User: The target is an EF-hand domain-containing protein from Polaribacter. The site is largely helical, formed by its N-terminal region and a stretch further along the chain. The binder is a nanobody.

Target sequence: MGAKESILRKIRILITNQFDTPEEAFSFFDSDKDGRLKVSEIKRLLKDAEVNGFLRGIVASELLKGYDNSGDDTINWEEFKIAISELERDL

Starting nanobody: QLQLVESGGGLVQAGGSMRLSCAASGSIVVQIMGWHRQAPGKQRELVAAILEENTNYDDSVKGRFTISRDNTKNTVYLQMNSLKVEDTAVYYCARISLLGPEKNYWGQGTQVTVSS

Modelled complex:
Amino acid sequence: MGAKESILRKIRILITNQFDTPEEAFSFFDSDKDGRLKVSEIKRLLKDAEVNGFLRGIVASELLKGYDNSGDDTINWEEFKIAISELERDL
Amino acid sequence: QLQLVESGGGLVQAGGSMRLSCAASGSIVVQIMGWHRQAPGKQRELVAAILEENTNYDDSVKGRFTISRDNTKNTVYLQMNSLKVEDTAVYYCARISLLGPEKNYWGQGTQVTVSS
């Protein structure tokens, strides 16, 4: 299992344990309600998903690189949905 | 199982430089790779990590150590500059697990000794 799959698994566990839907999870971490998760909000999500603090920044940067298709250093709802669905499809 | 073999350690004078290598038996492209060190009587501590192009460092080595990788050789490097006596330790290459350090894959370690 690669790092990407491990990250997405931890995020899915967080969503399953703390929220009713991925939409609810996204809305919760999108603190300013602009429809985008910026680096700080992604790091908060990763903290709640129990990603180690030393690794949190490099994990957040890799998620952005992999899913920030608009290039604005955020993950919008559609990008977030794609990331979550890849785990289900691959497993 | 991914196997990791460190090399490049040895004795160096304070202020000197040294490069460690970690050869992996398989692809490291999608892996979190890192260098830990363990000084006598201390716990093993993570000092540098890399995932793709993204890196992080312990504050004690920032600006002095650089982690890098060569995916075609499945090799991770640690360039250590401006070495201090306090950097003396066994350095371990690791494939880092997000599930905790007990799930890491470890190399055998290579000794780095910095003399004053």

How do they meet?

Reply: The nanobody's CDR1 lies by the target's N terminus, CDR2 covers the surface from target Phe54 to Glu62, and CDR3 reaches target Ser6, Ile7 and Leu55. Numbering is sequential along each chain and follows no antibody scheme. However plausible, the structures and binding effects described here are all computed, not measured.

User: With the starting design as the parent, what does N56S do?

Reply: It is expected to reduce affinity. In CDR2, Asn56 rests against target Phe54 and hydrogen-bonds to its backbone. The serine design has no reliable pose, but its shorter side chain may be unable to reach that backbone.

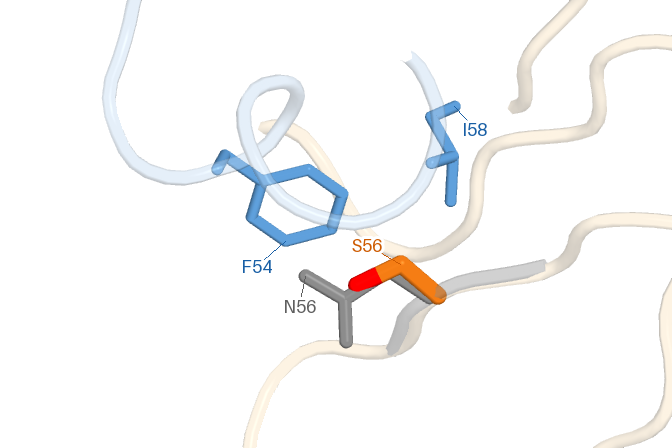
N56S overlaid on the parent's pose, with the old side chain gray, the new one orange, and target Phe54 and Ile58 blue. In every panel, a dashed line is a polar contact in that particular model; the text counts only contacts that most of the models share.

User: What about A49V in CDR2?

Reply: This edit is also expected to reduce affinity. The binder's Ala49 sits against target Phe54, and with valine the pose becomes uncertain. A branched side chain may crowd a space suited to a methyl group.

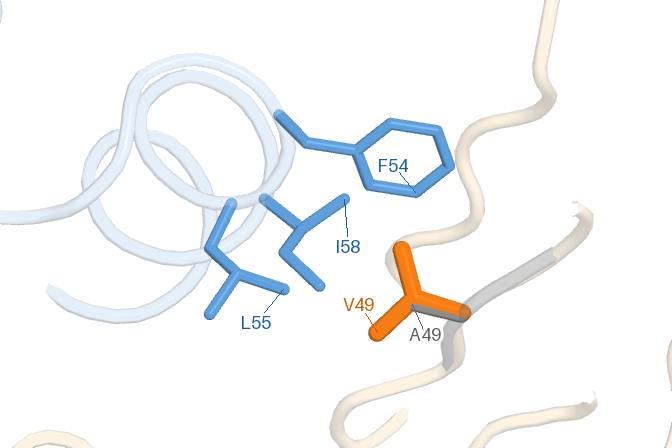
A49V overlaid on the parent's pose, with target Phe54, Leu55 and Ile58.

User: And I50L, next door?

Reply: Predicted affinity is about the same, so the parent stays. Isoleucine and leucine both only graze target Ile58, which fits a neutral exchange between hydrophobic side chains of equal size.

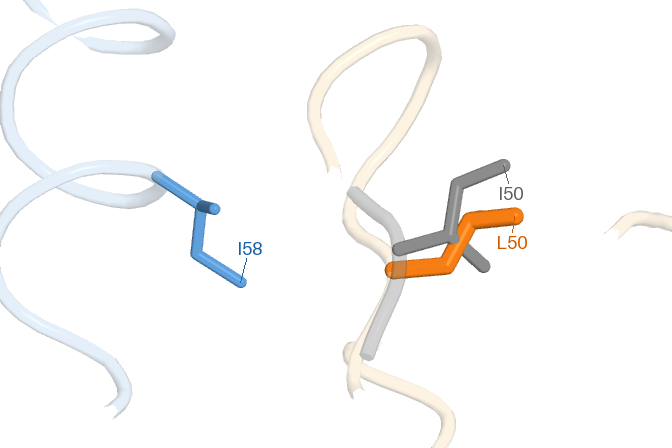
I50L beside target Ile58.

User: How does N54D fare?

Reply: A reduction in affinity is expected. The binder's Asn54, in CDR2, lies against target Ile58 and Ser61. The aspartate design cannot be placed confidently, perhaps because it brings a negative charge near hydrophobic Ile58 and acidic Glu62 on the target.

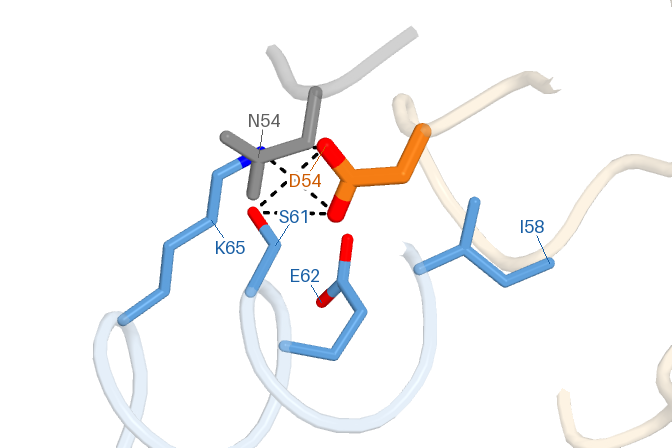
N54D with target Ile58, Ser61, Glu62 and Lys65.

User: What happens with I50V?

Reply: Valine is expected to reduce affinity. The binder's Ile50 only brushes target Ile58, so the contacts do not explain why the pose becomes unreliable. Since leucine is tolerated, side-chain volume may help support CDR2 itself.

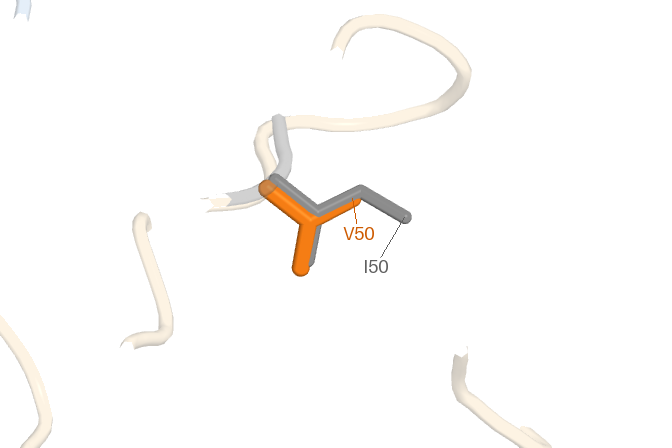
I50V, with no target residue close enough to draw.

User: And T55I, also in CDR2?

Reply: It too is expected to reduce affinity. The binder's Thr55 makes only glancing contact with target Ile58, and the isoleucine design has no dependable pose. So slight a contact leaves the cause unclear.

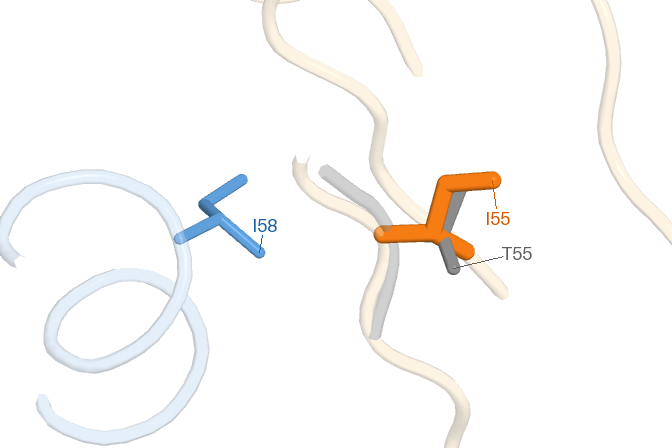
T55I overlaid on the parent's pose, with target Ile58.

User: What does L98Y do in CDR3?

Reply: The expected effect is reduced affinity. The binder's Leu98 nestles against Ser6 and Ile7 on the target's first helix. Tyrosine gives no trustworthy pose, and its longer, rigid, polar-tipped side chain may not fit there.

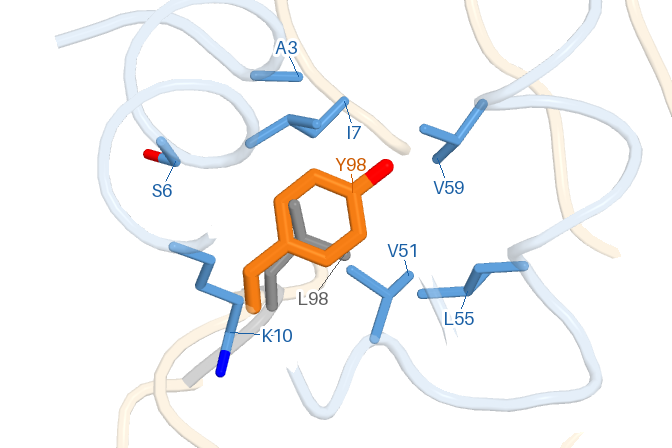
L98Y among target residues including Ser6, Ile7, Lys10 and Leu55.

User: How about A49P?

Reply: Proline is expected to reduce affinity. The binder's Ala49 touches target Phe54, while the proline design's placement is unresolved. Proline adds bulk and removes a backbone hydrogen-bond donor, either of which could disturb the fit.

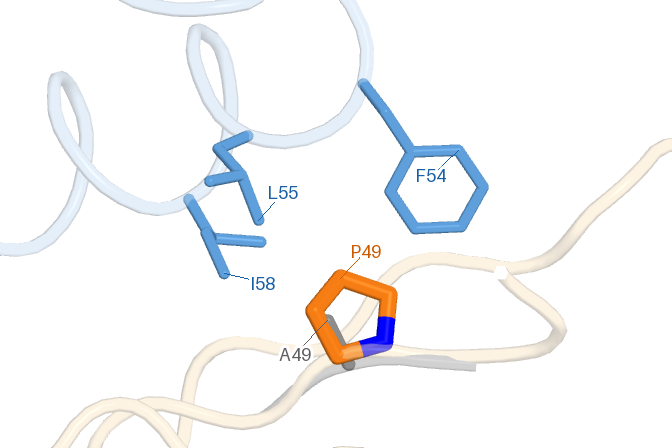
A49P overlaid on the parent's pose, with target Phe54, Leu55 and Ile58.

User: And N56F?

Reply: This is expected to reduce affinity as well. A phenyl ring could in principle stack on target Phe54, but no convincing pose emerges. It cannot replace the hydrogen bond from the binder's Asn56, which suggests that packing alone is insufficient here.

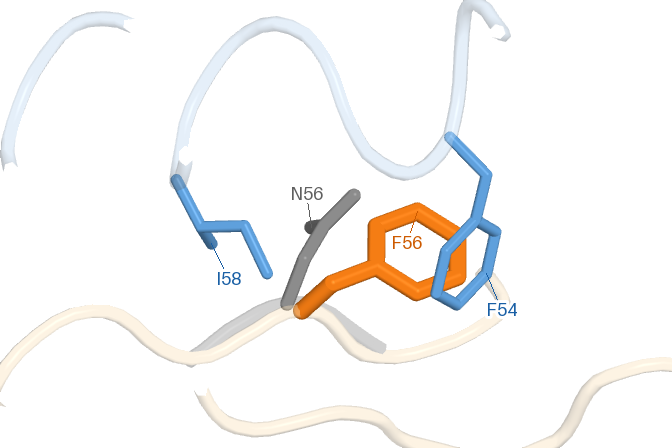
N56F overlaid on the parent's pose, with target Phe54 and Ile58.

User: What comes of Q31L in CDR1?

Reply: Reduced affinity is expected. The binder's Gln31 lightly touches target Met1 and Gly2, and with leucine the pose is uncertain. Those marginal contacts offer no clear explanation.

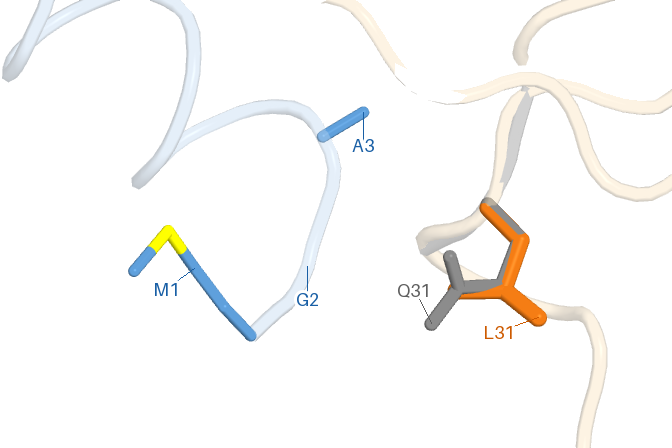
Q31L overlaid on the parent's pose, with target Met1, Gly2 and Ala3.

User: And K103R in CDR3?

Reply: It is expected to leave affinity essentially unchanged. The positive charge is preserved, and neither side chain makes a lasting contact with the target. The starting design remains the parent.

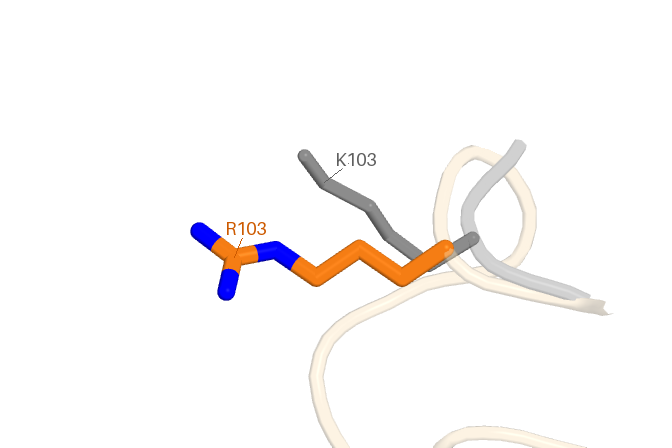
K103R, with no target residue near enough to show.

User: What does Q31Y do?

Reply: It is expected to enhance affinity, and this design becomes the parent. Where the binder's Gln31 only skims target Met1 and Gly2, Tyr31 settles against Gly2. Glycine leaves its backbone exposed, and a flat ring may cover that surface better than flexible glutamine or branched leucine.

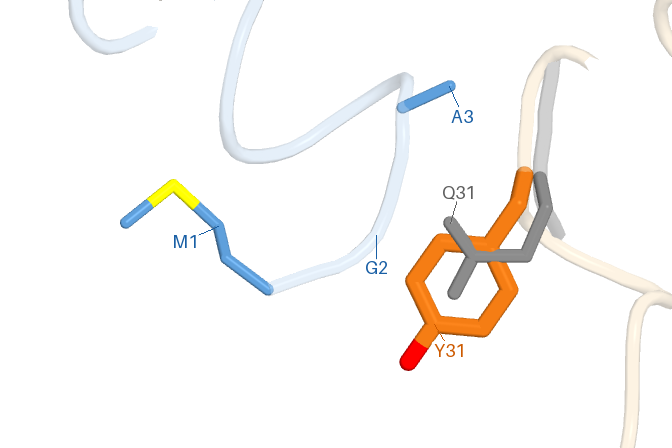
Q31Y with target Met1, Gly2 and Ala3.

User: On that parent, how does L51H fare?

Reply: Histidine is expected to reduce affinity sharply. Leu51 in CDR2 spans the target's helices, touching Ala3 and Glu62, whereas the histidine design has no reliable pose. A polar ring is probably a poor substitute for hydrophobic packing at this junction.

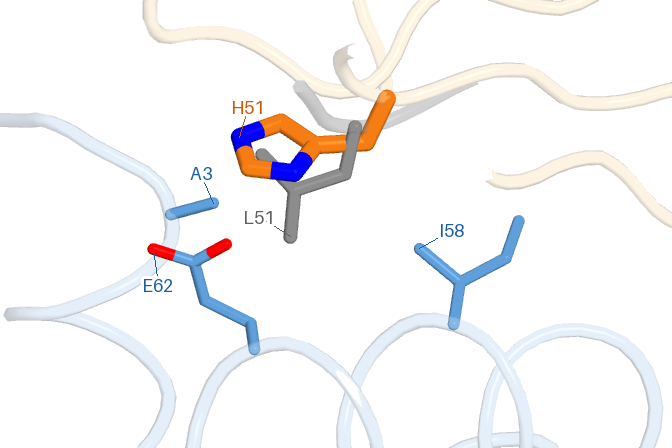
L51H with target Ala3, Ile58 and Glu62.

User: What about A49N?

Reply: A large reduction in affinity is expected. The edit puts a bigger, polar amide where the binder's methyl group meets target Phe54, and the pose becomes uncertain. Together with valine and proline, this suggests there is little room beyond alanine.

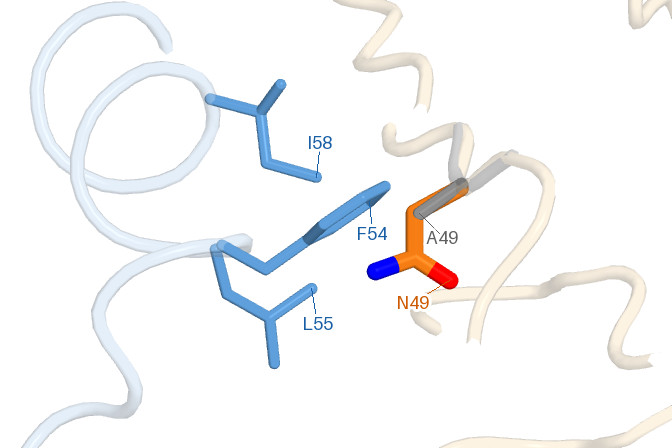
A49N overlaid on the parent's pose, with target Phe54, Leu55 and Ile58.

User: And N56I?

Reply: This edit is expected to reduce affinity greatly. Isoleucine's side chain cannot hydrogen-bond to the backbone of target Phe54, and the design cannot be placed with confidence. Serine, phenylalanine and isoleucine all fall short, so both the reach and the polarity of asparagine seem to matter.

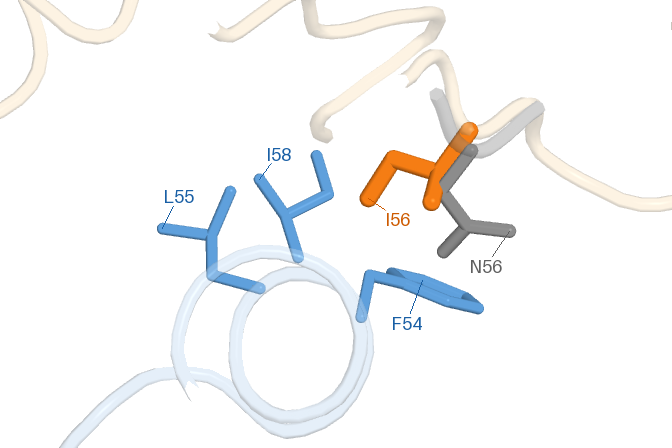
N56I with target Phe54, Leu55 and Ile58.

User: What happens with L99D in CDR3?

Reply: It is expected to enhance affinity greatly. The binder's Leu99 has no stable partner on the target, whereas Asp99 forms a salt bridge with target Arg9. The edit probably turns an unused hydrophobic side chain into a match for the target's basic Arg9 and Lys10 patch. The parent now carries Q31Y and L99D.

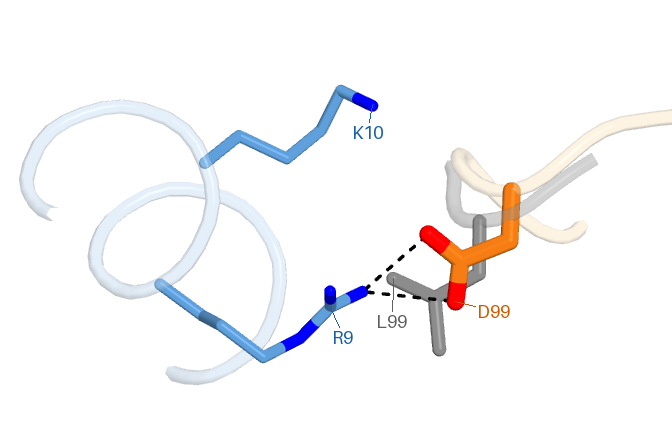
L99D with target Arg9 and Lys10.

User: How does Y31W compare with that parent?

Reply: Little change in affinity is expected, so Tyr31 stays. Tryptophan keeps tyrosine's contact with target Gly2 and extends to Met1. The added contact brings no evident benefit, which suggests that a ring over Gly2 is enough.

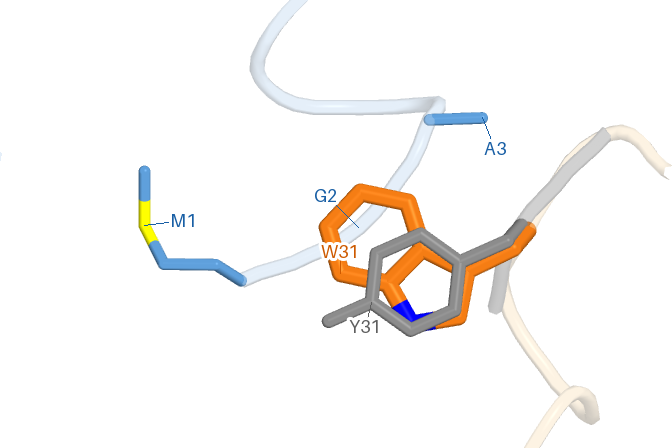
Y31W with target Met1, Gly2 and Ala3.

User: And N54F?

Reply: Phenylalanine is expected to enhance affinity, and the edit is carried forward. The binder's Asn54 contacts target Ile58 and Ser61, and the new ring keeps these while reaching target Glu62 and Lys65. It plausibly lies along the helix, covering Ile58 and the hydrocarbon parts of the charged side chains without the negative charge that aspartate brings.

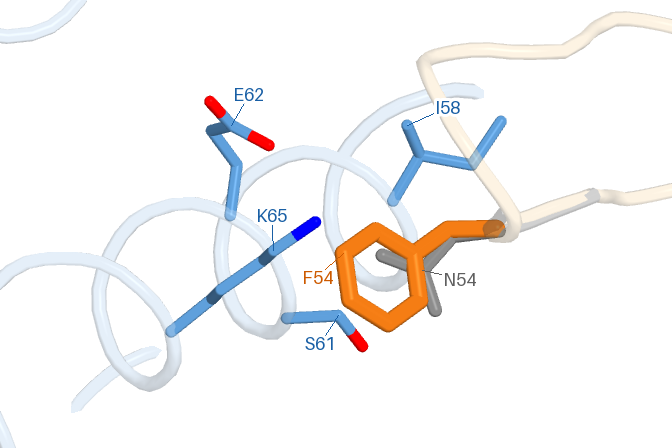
N54F with target Ile58, Ser61, Glu62 and Lys65.

User: Which design ranks highest overall?

Reply: The one combining Q31Y, N54F and L99D. It is expected to have far greater affinity than the starting design, and its interface is predicted with confidence.

Its sequence is: QLQLVESGGGLVQAGGSMRLSCAASGSIVVYIMGWHRQAPGKQRELVAAILEEFTNYDDSVKGRFTISRDNTKNTVYLQMNSLKVEDTAVYYCARISLDGPEKNYWGQGTQVTVSS

In this complex, the binder's Asp99 pairs with target Lys10 instead of Arg9, so its exact partner is uncertain. The binder's Glu52 and Glu53 form salt bridges with target Lys65, although Glu52 remains near the like-charged target Glu62.

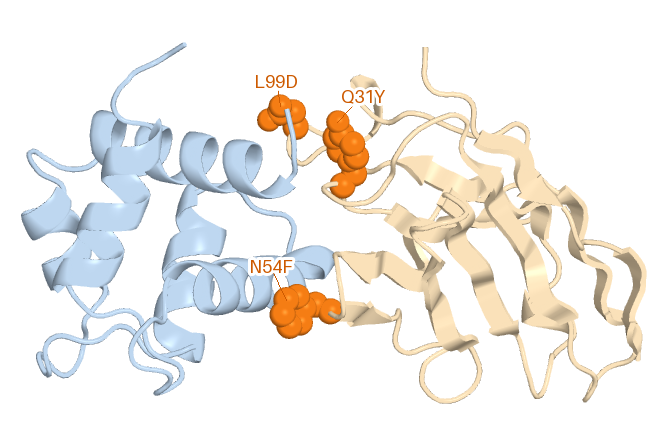
The whole final complex, with the target pale blue, the binder pale orange, and side chains that differ from the start as orange spheres.

User: What does this target want from a binder?

Reply: The predictions favor a close fit around target Phe54, supplied by the binder's framework Leu46, a small Ala49 and an Asn56 that hydrogen-bonds to the target backbone. They favor leucine at binder position 51, between the target's helices, and at 98, against the first helix. The binder's Val30 and Ile32 hold target Ala3 through a backbone hydrogen bond and packing, respectively, though no edit tests them.

Around this core, they favor an aromatic ring at binder position 31 over target Gly2, phenylalanine at binder position 54 along the helix from target Ile58 to Lys65, and aspartate at binder position 99 facing target Arg9 and Lys10.

On the binder, leucine at 50 and arginine at 103 appear neutral. The predictions argue against enlarging Ala49, replacing Asn56, shortening Ile50, or placing leucine at 31, histidine at 51, aspartate at 54, isoleucine at 55 or tyrosine at 98.